Mutating a minibinder against a DUF1659 domain-containing protein

A leucine on a target helix, ringed by binder side chains, is the landmark of this site. It lies at one end of a hydrophobic patch bordered by charged residues and a largely polar loop. The target is a DUF1659 domain-containing protein from Bacillaceae, and the binder is a helical miniprotein of 92 residues.

Target sequence: MAIEILEAVTIRLEFETGMNEKGIPIVKRKSFSNVKTDAASDDILAAAEAIAGLQMHPLAKVAQIGTTVLSN

Starting design: SKEEEEATRRVVRRKFREFVSQSKSIREAADKLVDWLIGEMPGLKRLLEKMRTYAHLFIKILGNDPKDEGAVEHAILLLAYLLINIHKIAAQ

The binder meets the target through helices 3 and 4. Each trial mutates the working design, meaning the best variant so far, and is compared with it. All structures and outcomes here come from computation, and none from an assay.

Trial 1. For Y81D/I86Q, the predicted outcome is a large loss of affinity. On helix 4, Tyr81 rests against the target's Lys30, Phe32 and Ile51, while Ile86 meets the landmark, Leu54. Aspartate keeps no stable contact, and glutamine only grazes the leucine. Polar side chains probably suit this greasy surface poorly, though the two effects cannot be separated.

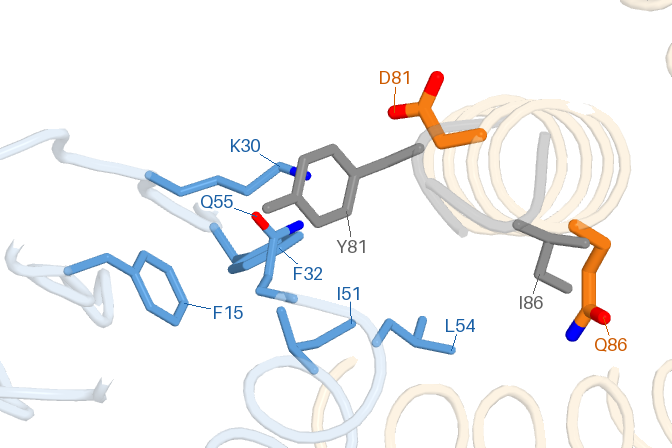
Y81D/I86Q near the target's Lys30, Phe32, Ile51 and Leu54, with old side chains gray, new ones orange and target residues blue. In every panel, a dashed line is a polar contact in that particular model; the discussion ignores those that don't recur across predictions.

Trial 2. In the A71L variant, binding is predicted to be weaker than in the working design. Ala71, on helix 4, just brushes the target's Asn34. Leucine finds no lasting contact, and the binder's Leu62 and Gly70 both lose hold of Asn34, suggesting that the extra bulk disturbs the fit against this loop.

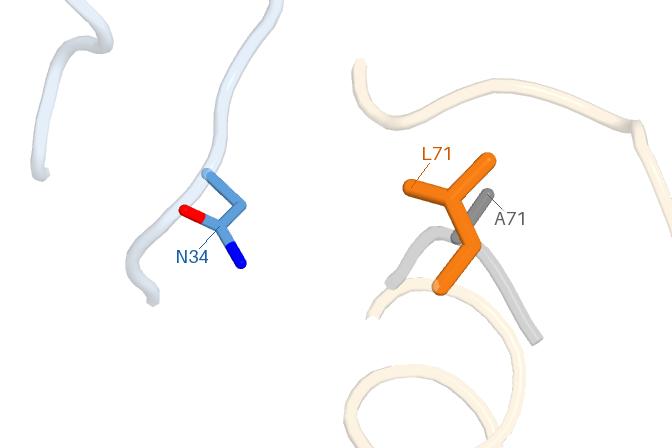
A71L beside the target's Asn34.

Trial 3. Variant I61F/G70N has far lower predicted affinity. Ile61, on helix 3, nestles among the target's Val35, Ala39, Asp43 and Ile44 and makes a backbone hydrogen bond with Lys36. The backbone of binder Gly70, on helix 4, bonds to target Asn34. The variant cannot be placed reliably, so crowding by the larger side chains is only a plausible explanation.

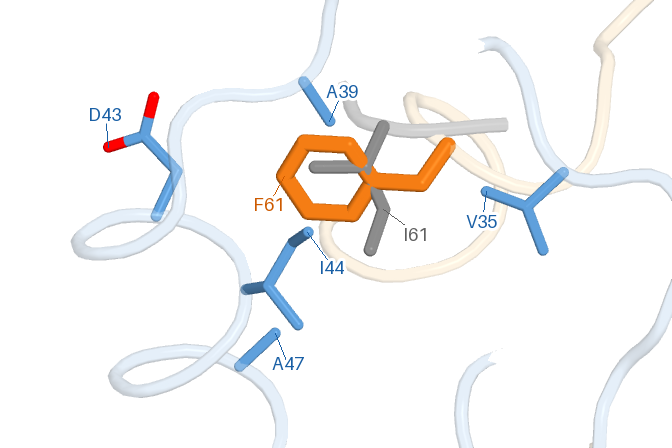
I61F among the target's Val35, Ala39, Asp43 and Ile44.

Trial 4. In silico, K60Y should lower affinity sharply. Lys60, on helix 3, lies against the target's Asp43 and forms a salt bridge with it. Tyrosine removes the charge and introduces a rigid ring. With no dependable model of the complex, this trial cannot tell which change matters.

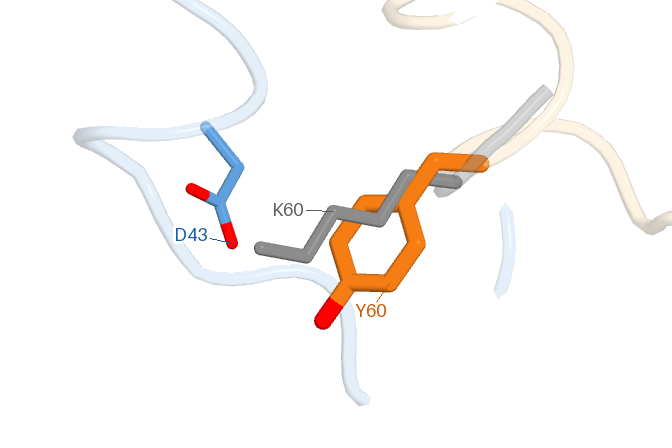
K60Y beside the target's Asp43.

Trial 5. Our calculations indicate that N85F strongly disfavors complex formation. Asn85, on helix 4, touches the target's Leu54 and hydrogen-bonds to its backbone. Phenylalanine cannot make that bond and may be too large for the space, but its binding geometry is uncertain.

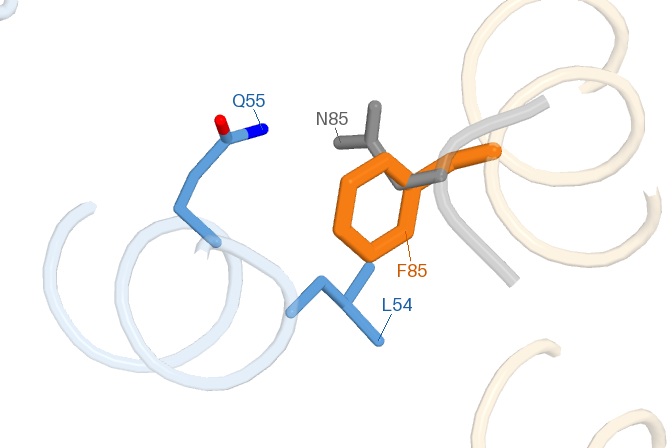
N85F near the target's Leu54 and Gln55.

Trial 6. For K60I, the predicted outcome is essentially no change in affinity. Isoleucine still leans on the target's Asp43, without the salt bridge. The charge therefore looks dispensable, and tyrosine's trouble more likely lies in its size or shape. The working design keeps Lys60.

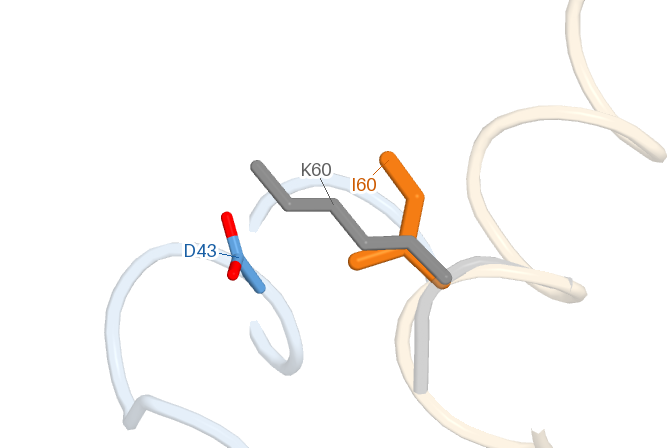
K60I beside the target's Asp43.

Trial 7. In the F58R variant, binding is predicted to be far weaker. Phe58 reaches from helix 3 into a hydrophobic cluster of the target's Ile11, Phe32, Ala47 and Ile51. Arginine yields no trustworthy arrangement, probably because burying a charge among nonpolar groups is costly.

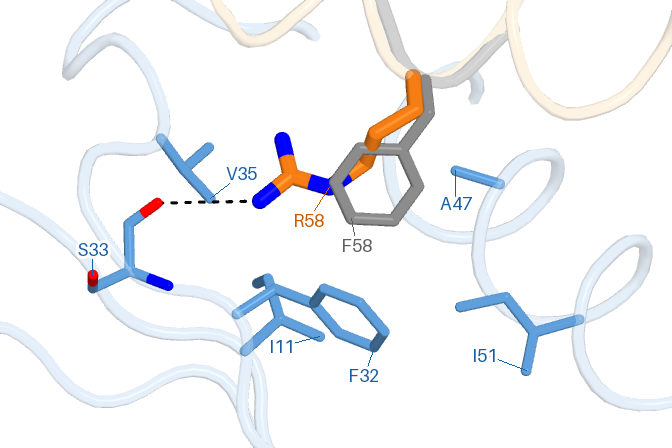
F58R facing the target's Ile11, Phe32, Ala47 and Ile51.

Trial 8. Variant L37A/L62I has higher predicted affinity and becomes the working design. Position 37, on helix 2, has no persistent target contact before or after. On helix 3, Ile62 meets the target's Asn34 just as leucine does, while the binder's Tyr54 and Phe58 shed some packing. The contacts do not explain this gain, and neither mutation can be credited alone.

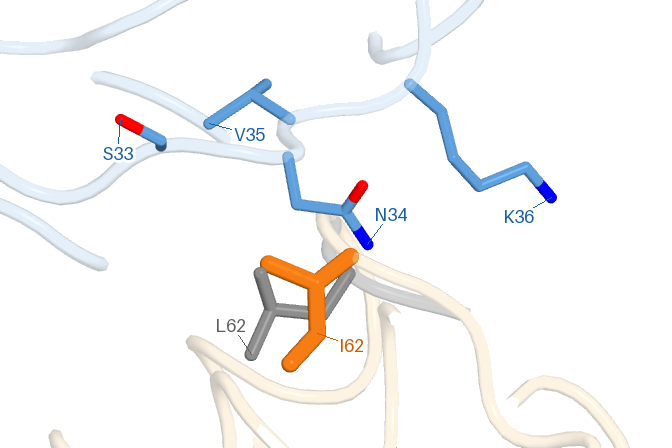
L62I along the target loop from Ser33 to Lys36.

Trial 9. In silico, I62H/I89G should lower affinity greatly. Ile62 sits against the target's Asn34, and Ile89, on helix 4, against its Leu54. Histidine is more polar than isoleucine, while glycine removes a side chain and tends to loosen helices. Either could be responsible, since the variant has no reliable placement.

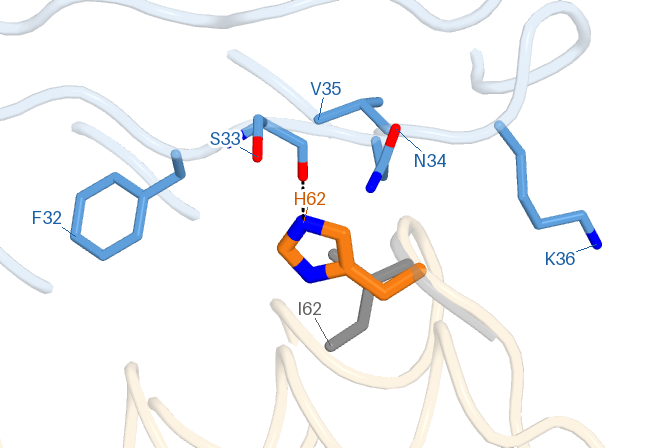
I62H near the target's Ser33, Asn34 and Val35.

Trial 10. Our calculations indicate that Y81F disfavors complex formation. The ring still covers the target's Lys30, Phe32 and Ile51, while the hydrogen bond to target Asn34 passes from the backbone of binder Gly70 to that of Ile62. Only a hydroxyl is removed, so that group seems useful, although no direct contact shows why.

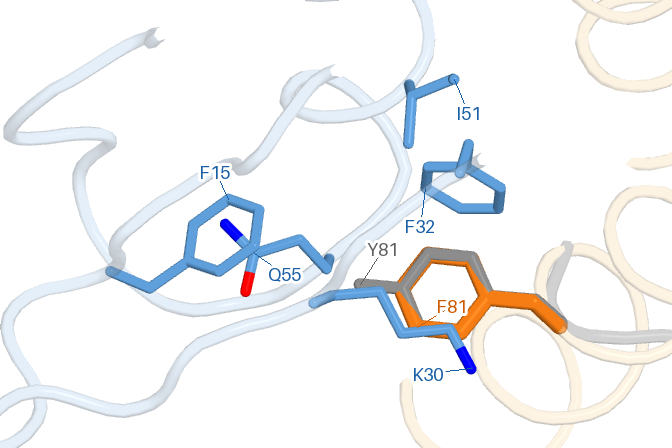
Y81F against the target's Lys30, Phe32 and Ile51.

Trial 11. For L47D/N85E, the predicted outcome is a large loss of affinity. On helix 3, Asp47 gives up leucine's faint contact with the target's Leu54. Glu85 hydrogen-bonds to target Gln55 but loses asparagine's packing and its bond to the Leu54 backbone, and binder Gln92 leaves target Met56. Negative charges may be unwelcome around this leucine, though neither is tested alone.

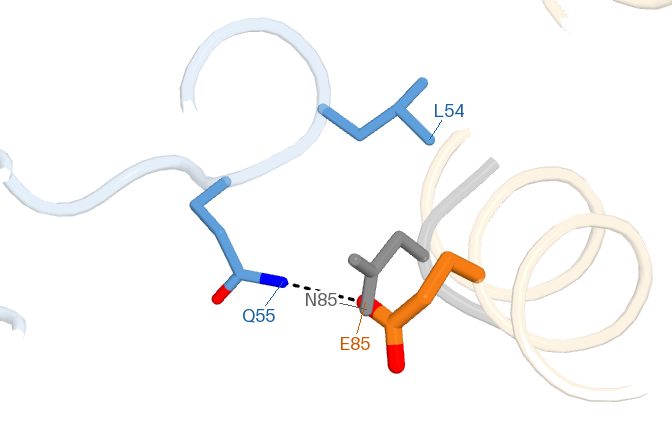
N85E near the target's Leu54 and Gln55.

Trial 12. In the Y81I variant, binding is predicted to be much weaker. Isoleucine retains the target's Lys30 and Phe32 but no longer reaches Ile51, and the binder's Ile62 and Gly70 lose their contacts with Asn34. The penalty exceeds that of phenylalanine, suggesting that an aromatic ring's reach matters beyond simple hydrophobicity.

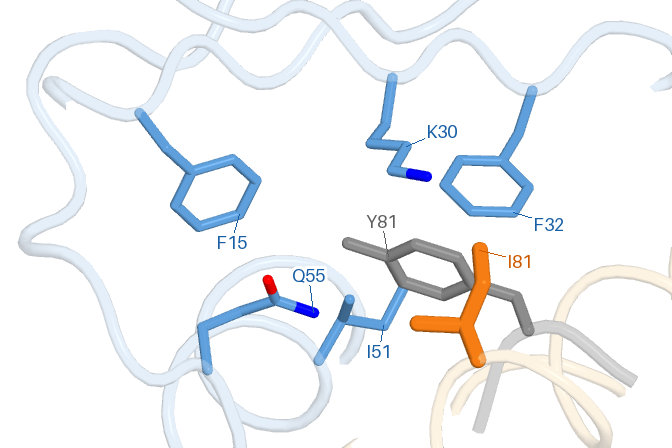
Y81I with the target's Lys30, Phe32 and Ile51.

Trial 13. Variant Y81V/I86T has far lower predicted affinity. Valine shortens the side chain facing the target's Phe32 and Ile51, and threonine puts a hydroxyl where Ile86 meets target Leu54. No convincing complex emerges, but the result agrees with the other replacements of Tyr81.

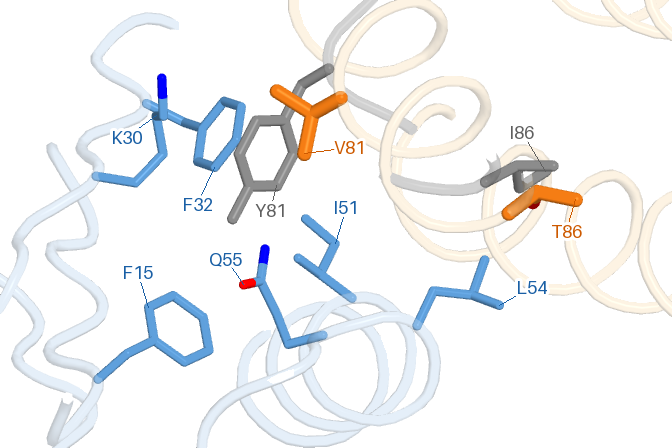
Y81V/I86T near the target's Lys30, Phe32, Ile51 and Leu54.

Trial 14. In silico, H74A should raise affinity, and it joins the working design. His74, on helix 4, presses on the target's Ser33 and Asn34, which alanine hardly reaches. Binder Ile62 gains contact with target Val35, and binder Leu82 with target Ile51, although Gly70 loses its hydrogen bond. Trimming the side chain may let the binder settle closer to the hydrophobic surface.

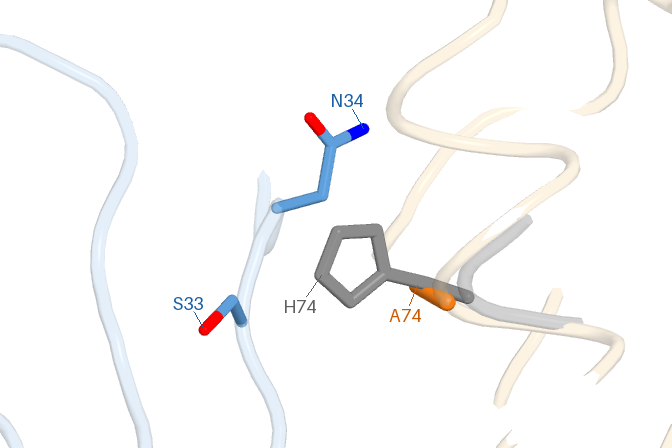
H74A beside the target's Ser33 and Asn34.

Trial 15. Our calculations indicate that Y54A/L77D favors complex formation, and both mutations are carried forward. On helix 3, binder Tyr54 touches the target's Ala50 and Leu54, whereas alanine touches Ala50 and Ile51. On helix 4, Leu77 has no stable partner, but aspartate forms a salt bridge with target Lys30. Meanwhile binder Lys50 takes up contact with target Leu54, and Asn85 trades its packing and hydrogen bond there for contact with target Gln55. The gain could reflect the charge pair, a closer fit, or both.

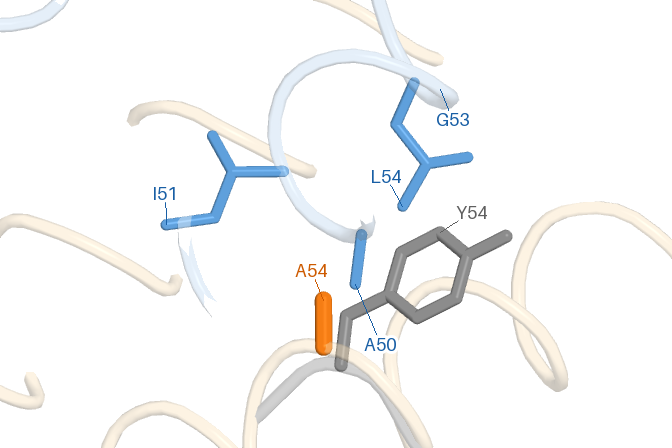
Y54A near the target's Ala50, Ile51, Gly53 and Leu54.

Trial 16. For L82V, the predicted outcome is about the same affinity. Leu82, on helix 4, spans the target's Ile51 and Leu54, and valine keeps only the latter. Other binder residues still cover Ile51, which may explain the tolerance. The working design retains leucine.

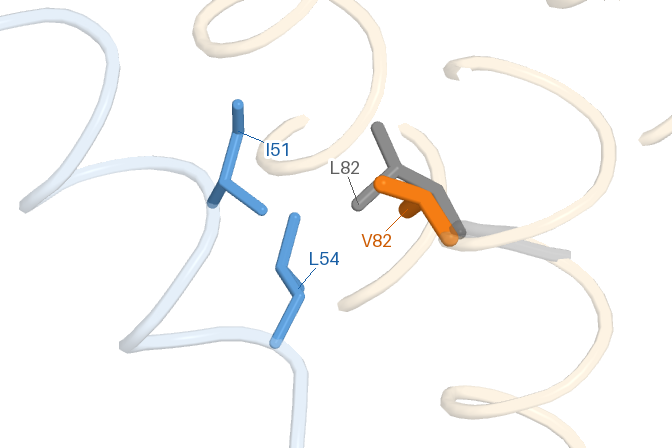
L82V facing the target's Ile51 and Leu54.

Trial 17. In the L47M/I62W variant, binding is predicted to be weaker. Met47 makes fuller contact with the target's Leu54, while Trp62 keeps target Asn34 and Val35 and adds a hydrogen bond to the Ser33 backbone. Binder Phe58 also gains packing, but Ala54 and Tyr81 both lose target Ile51. The new side chains may shift the binder at a cost that the added contacts do not repay.

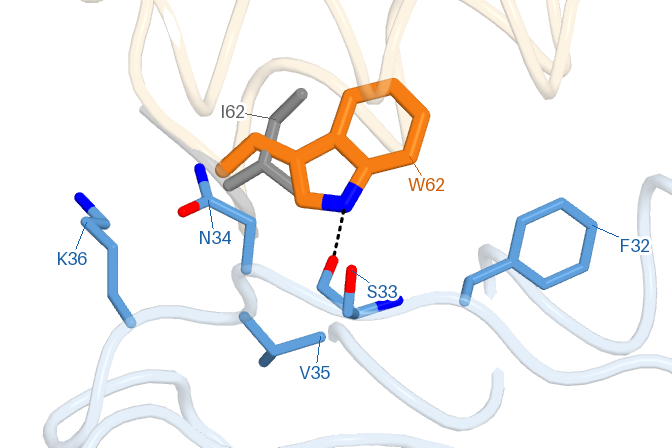
I62W along the target's Ser33, Asn34 and Val35.

The best design is that of trial 15, carrying L37A/Y54A/L62I/H74A/L77D. Its predicted binding is far better than that of the start, and its interface is modelled with confidence.

Final design: SKEEEEATRRVVRRKFREFVSQSKSIREAADKLVDWAIGEMPGLKRLLEKMRTAAHLFIKIIGNDPKDEGAVEAAIDLLAYLLINIHKIAAQ

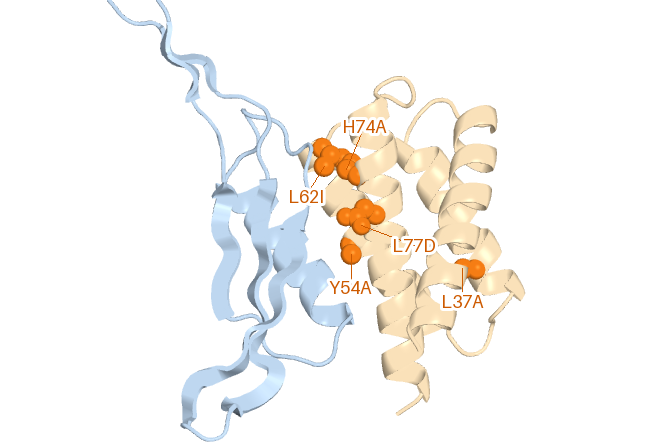
The final complex, with the target pale blue, the binder pale orange and side chains that differ from the start as orange spheres.

The predictions favor a binder that covers the target's Phe32, Ile51 and Leu54 with nonpolar surface. On the binder, that means tyrosine at 81, phenylalanine rather than a charge at 58, and aliphatic residues at 78, 82, 86 and 89. Isoleucines at 61 and 62 fit the target loop around Val35, and the compact, neutral Asn85 suits the edge near target Gln55. Alanine is preferred to histidine at 74, while Ala54 and Asp77, the latter opposite target Lys30, are supported as a pair.

Binder position 60 tolerates isoleucine and position 82 valine. The predictions disfavor added bulk at 60, 71 and 85, and any tested replacement of Tyr81. Paired mutations also caution against large rings at 61 and 62, and against new acidic or polar side chains around the target's Leu54.